Client: The target is precorrin-2 dehydrogenase from Sphingomonadales, possibly just one domain of it, and the design is a 63-residue minibinder.

Target sequence: MNSLPLFFRIRDRKVVVLGEGEAAEAKRRLVIRAGGECVGEPEAHHAALGFVAMEDEKQAEAAAIRLRCKGLLVNVTDRPALCDFTVPSIVDRDPVLIAVGTGGASAGLAKVLRLRIERILPQRLGALARALGTARAAMKARWASPAQRRRVLDVALDAGGALDVLAEHDDDAVGRWLATDDAETASGTHRIDLRSHDPEDLTLRDARLLGSADVVAHDPQVPEAILVRARADAIRCGIGEEPDEGLVVVIHAAP

Starting binder: MSEDERYFLNIIRYMARQGYNEESIEDLAEALFESGGFTEEQQELFRKLAKDFFKRRNRRRKR

The two are predicted to dock like this:
């Protein structure tokens, strides 16, 4: 991992932005969009982050030194060697954010990834996220176990689930999901009979169960290419050795 | 030590750690002073502190 990816919360905080022209204005718009206040250098002692967007190389270098010596982390436009942090390519479905960076390897790669991700994401993804946040108390009331709540939500958000993250949902979708008696299984033992050992031949249902399982019990012949589709923290064991807890998937090898 | 002295010494120490010498600090001085809004008194103080810093550093290295 080339850098530590973080979402820096700047709402109602001061951010230093130095420079003029479009490069500086682009940084000011970004800061304002994130709820921050753009300030000049006299207020640098109130800020943690600074943007330097100057064309003159000596002026930019000098500004970066002054800000760093006041304890700020600094971004200098078009000067990667002078930057403490970078601004990634952003997909914004407020409050959902997806940031794409390549460590400077390819801006074109980052751009294409962002555009492809934007195309598959629903416009109302932010509304779904807010509705889930609002429903937190109701979810705790319905499913007392945190592990059960996680599993039920994982099923709902996955491909073909009631709250599929790639589908469009109306404002009532979370409420309807919470009211249904036939919520998808959050525990129990489920059998998968493989048709082949090709992972691409898994049904959507079997792939969801495998991906959500706490325990994967399997025939010895089941290949790693299938088993890696389980969570990294899932317990793997032989058939008949499985613990009696959580979501258990039992995988029988193809004939 | 005044807040100006502390800040200016922070700048000088930082620049020395980054490989600047007294000459290269002077090459950047106009940018540091003019865009930083330093008064003539602050500029004089900075130059004095930088000169004193590199004099002490040079004596240590010759020993």

What is the site like?

Consultant: It is a helical stretch of the target from Lys58 to Lys70, where charged residues surround the less polar Ala62, Ile65 and Cys69. The binder meets it mainly with two helices. Every structure and binding effect described here is a computed prediction, not a measurement.

Client: The first step is N10R, in the binder's first helix. Does it compromise binding?

Consultant: No, it is a predicted improvement. Asn10 only grazes the target's Cys69, whereas arginine reaches far enough to hydrogen-bond to its backbone. The extra reach or positive charge may help. This becomes the current lead.

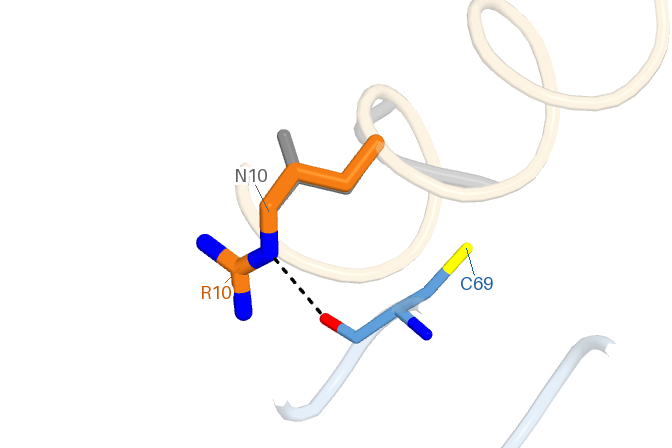
N10R beside Cys69, with the old side chain gray, the new one orange and the target blue. Each close-up shows one of several predicted models, with close polar atoms joined by dashes; some don't hold up in repeat predictions, and the text doesn't count them.

Client: M15Q, in the same helix: keep or toss?

Consultant: Toss; predicted binding is far worse. Met15 rests against the target's Ile65, and with glutamine no reliable binding arrangement emerges. The two are similar in length, so a polar amide probably suits that hydrophobic contact poorly.

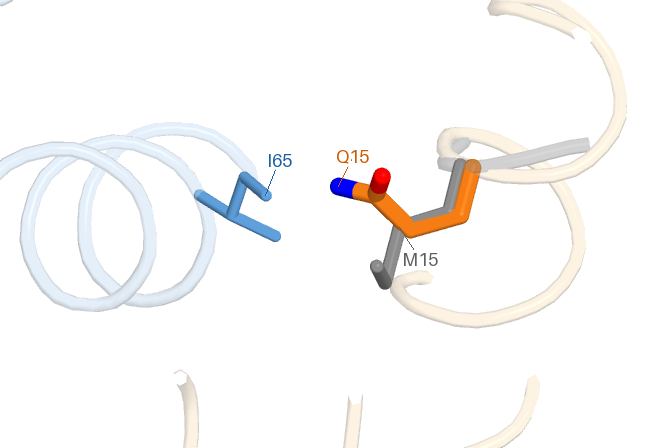
M15Q near the target's Ile65, overlaid on the lead's pose.

Client: What would you expect from D27E, L28M and R63Q together?

Consultant: Probably stronger binding. In the second helix, Asp27 hardly meets the target's Lys58, while Glu27 hydrogen-bonds to it through its own backbone. Met28 covers the target's Lys58, Glu61 and Ala62, as leucine does. Binder position 63 has no lasting contact either way. No single replacement can claim the gain, and all three join the current lead.

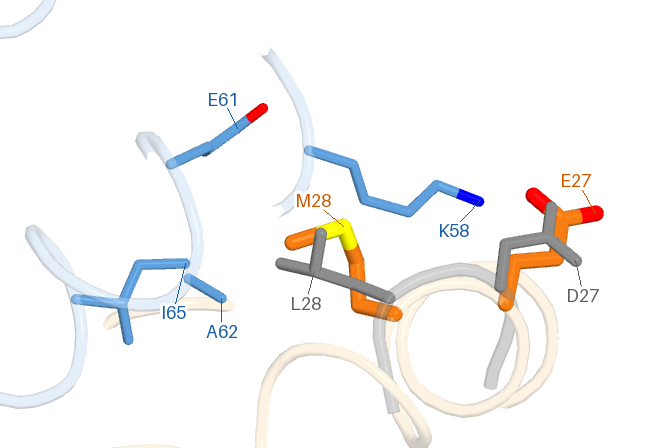
L28M and D27E with the target's Lys58, Glu61, Ala62 and Ile65.

Client: Do Y14L, L32D and G36E make it bind better?

Consultant: No, it is predicted to bind far worse, with no dependable pose. In the current lead, Tyr14 lies against the target's Ile65, Arg68 and Cys69 and hydrogen-bonds to Arg68. Leu32 covers the target's Ala62 and Ile65, and Gly36 skims its Arg66. Losing the ring or burying an aspartate could each be costly, but this step cannot separate the causes.

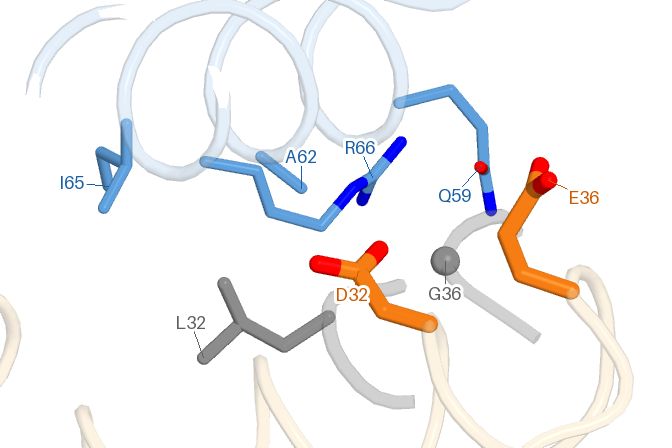
L32D and G36E near the target's Gln59, Ala62, Ile65 and Arg66, overlaid on the lead's pose.

Client: Determine whether binding rises after Y7F, R10F and M15I.

Consultant: No, it falls sharply in the prediction, leaving the placement uncertain. Tyr7, in the first helix, hydrogen-bonds to the target's Arg66 backbone and leans on Cys69 and Lys70. Phenylalanine can form neither that bond nor Arg10's, and branched isoleucine may fit the target's Ile65 differently from methionine. Any of these could contribute.

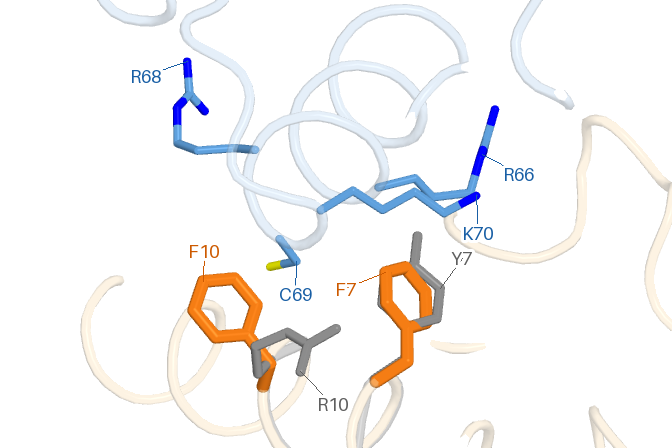
Y7F and R10F near the target's Arg66, Arg68, Cys69 and Lys70, overlaid on the lead's pose.

Client: Does G36E alone compromise binding relative to the current lead?

Consultant: Yes, it is predicted to. Where glycine only skims the target's Arg66, glutamate presses against Glu41 in a target loop, and the like charges probably repel. The binder's Tyr7 gains contact with Arg66, but its Ser35 loses a hydrogen bond to the target's Gln59. The decline is smaller than with Y14L and L32D included, suggesting that pair adds harm.

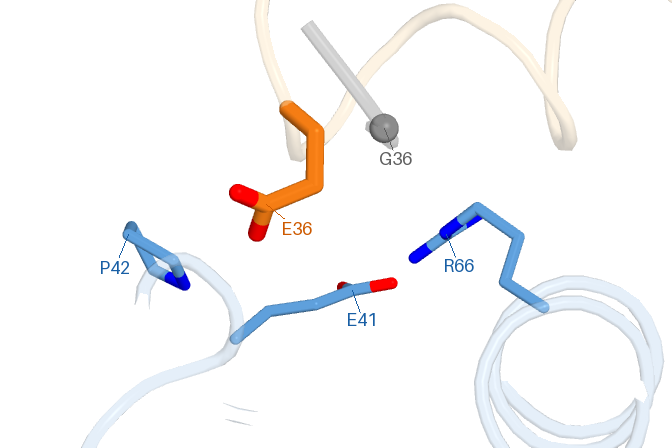
G36E with the target's Glu41, Pro42 and Arg66.

Client: M28V: keep or toss?

Consultant: Toss; modelled binding worsens greatly. Met28 spans the target's Lys58, Glu61 and Ala62, while valine only brushes the last two. Leucine also reaches all three, so valine is probably too short.

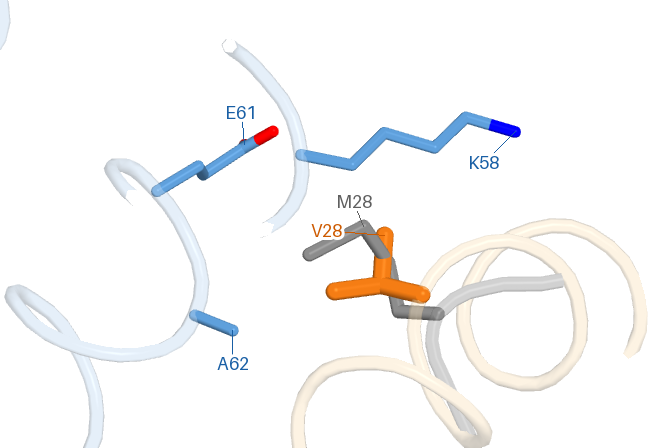
M28V with the target's Lys58, Glu61 and Ala62.

Client: What should Y7F, S35E and F38Q do to binding strength?

Consultant: Probably weaken it a great deal; no convincing complex is predicted. The replacements remove Tyr7's hydroxyl, the serine that bonds to the target's Gln59, and a loop phenylalanine resting on its Arg66. Y7F has now featured in two large drops, but never alone, so its share is unknown.

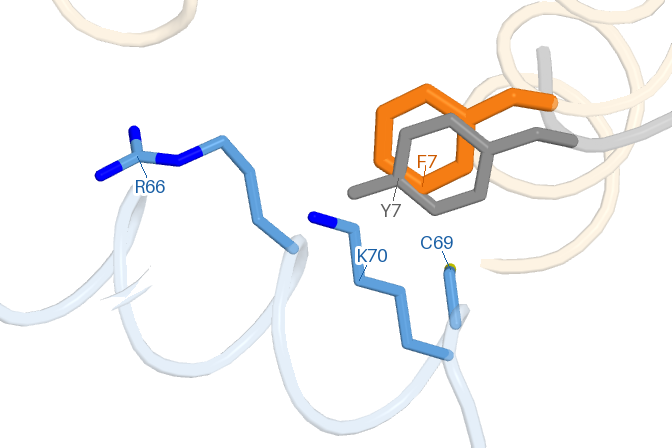
Y7F with the target's Arg66, Cys69 and Lys70.

Client: Do Y7W, M28E and L32E improve binding?

Consultant: No, computed binding is far worse, and the binder finds no clear position. Met28 and Leu32 both cover the target's Ala62, so glutamates would bring charge onto a nonpolar patch close to its Glu61. Tryptophan also changes the ring and removes the hydroxyl at binder position 7. These are plausible causes, none isolated.

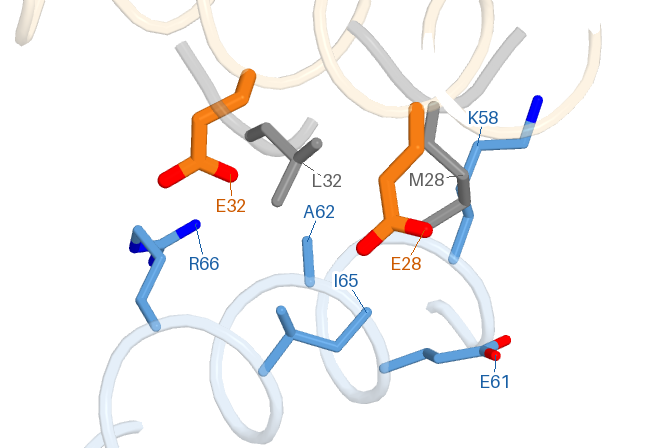
M28E and L32E near the target's Lys58, Glu61, Ala62, Ile65 and Arg66, overlaid on the lead's pose.

Client: Determine whether binding rises after R10K.

Consultant: No, it stays roughly flat in the prediction. Lysine gives up arginine's hydrogen bond to the target's Cys69 backbone and makes only glancing contact, so that bond seems dispensable. The current lead keeps Arg10.

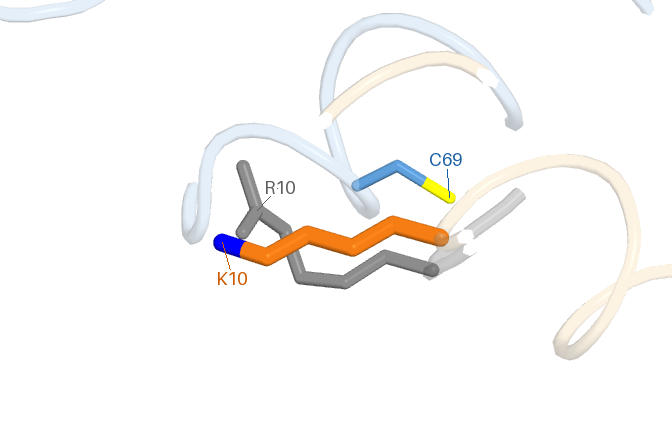
R10K beside the target's Cys69.

Client: Do F33M and S35G, both in the second helix, compromise binding?

Consultant: No, they are a predicted improvement. Binder position 33 has no stable target contact before or after. Ser35's hydrogen bond to the target's Gln59 gives way to one from the Gly35 backbone to its Arg66. The binder's Tyr7 gains contact with Arg66 and its Tyr20 with Glu61, while Tyr14 loses its bond to Arg68. Glycine may let the helix settle differently, though F33M could matter too. Both enter the current lead.

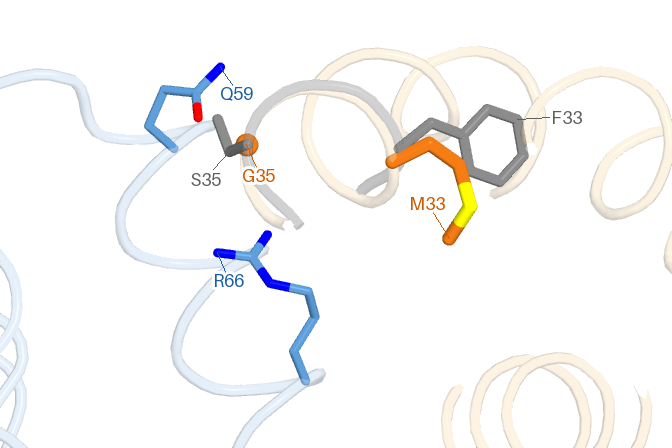
S35G and F33M with the target's Gln59 and Arg66.

Client: I11K, Y20N and E27D: keep or toss?

Consultant: Toss; expected binding is much worse, with no trustworthy pose. Ile11 sits on the target's Cys69, where lysine would introduce a charge. Tyr20, in a binder loop, lies against and hydrogen-bonds to the target's Glu61, which asparagine may be too short to reach. Glu27 now only grazes the target's Lys58, so the first two look likelier causes.

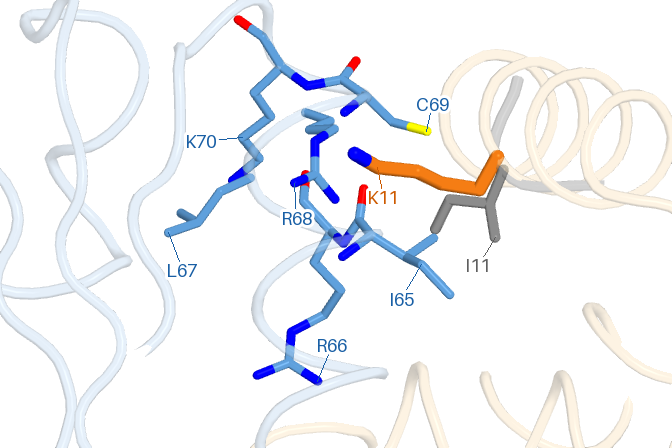
I11K near the target's Ile65 through Lys70, overlaid on the lead's pose.

Client: What would you expect M15A to do?

Consultant: Probably weaken binding greatly. Alanine loses methionine's contact with the target's Ile65. The binder's Tyr14 also comes away from Arg68 and Cys69, and its Tyr20 loses the bond to Glu61, although its Phe38 gains contact with Arg66. Taken with M15Q, this suggests the position needs both length and hydrophobicity.

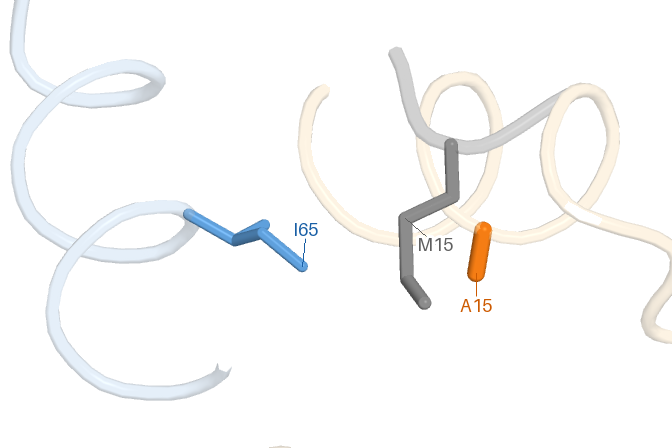
M15A beside the target's Ile65.

Client: Do Y20W and L32W make it bind better?

Consultant: No, far worse by prediction, with no well-defined complex. Tryptophan lacks the hydroxyl Tyr20 offers the target's Glu61, and it may overcrowd Leu32's place on the target's Ala62 and Ile65. Either could be responsible.

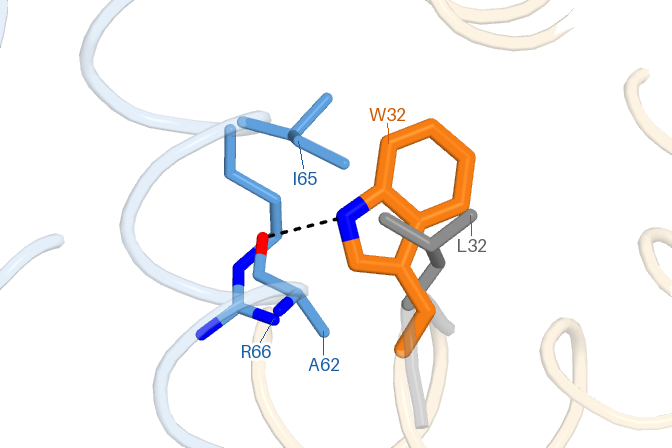
L32W with the target's Ala62, Ile65 and Arg66.

Client: Determine whether binding rises after R10K on the current lead, which now carries Met33 and Gly35.

Consultant: No, predicted binding stays about level. Lysine rests on the target's Cys69 instead of bonding to its backbone, and the binder's Tyr20 loses its packing against Glu61. Either long, positive side chain seems to serve. Arg10 stays.

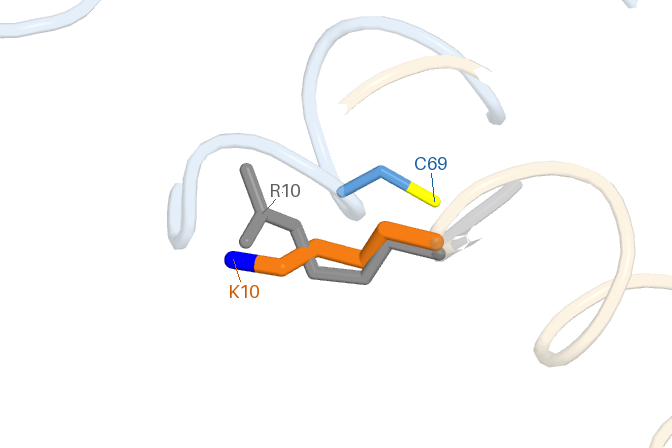
R10K with the target's Cys69.

Client: Do I11V, E27K and A31G compromise binding?

Consultant: Yes, the prediction is weaker binding. Val11 still meets the target's Cys69, but Lys27 loses glutamate's faint contact with its Lys58. Gly31 keeps the backbone bond to the target's Arg66 while giving up alanine's contact with Lys58. The binder's Met28 also leaves Lys58, and its Tyr7 stops packing against Arg66. Looser coverage of Lys58 may explain the decline, though no replacement is isolated.

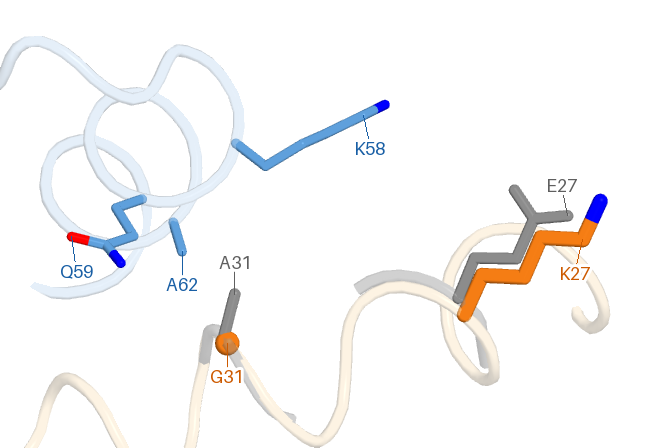
A31G and E27K with the target's Lys58, Gln59 and Ala62.

Client: Which design is best overall?

Consultant: The one carrying N10R, D27E, L28M, F33M, S35G and R63Q. It is predicted to bind far better than the starting design, with a confidently modelled interface.

Final binder: MSEDERYFLRIIRYMARQGYNEESIEEMAEALMEGGGFTEEQQELFRKLAKDFFKRRNRRRKQ

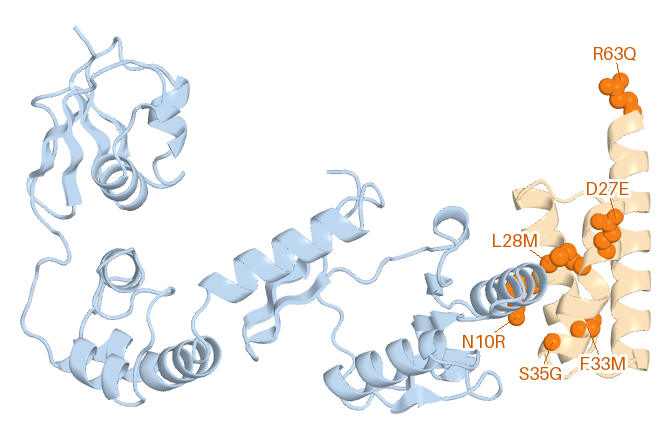
The final complex, with the target pale blue, the binder pale orange and side chains that differ from the start as orange spheres.

Client: What does this target want from a binder?

Consultant: The predictions favor long hydrophobic side chains at binder positions 15 and 28: methionine against the target's Ile65, and methionine or leucine across its Lys58, Glu61 and Ala62. Arginine or lysine suits position 10, beside the target's Cys69.

The best model also uses Tyr7, Ile11 and Tyr14 around the target's Cys69, Tyr20 against its Glu61, and Leu32 over its Ala62 and Ile65. The backbones of binder residues Ala31, Leu32 and Gly35 hydrogen-bond to the target's Arg66. These positions change only in combinations, so their individual requirements are less certain.

The predictions disfavor a short or polar residue at binder position 15, valine at 28, and glutamate at 36 beside the target's Glu41. More tentatively, they argue against charge at 11, 28 or 32, extra bulk at 32, and replacing the interface tyrosines.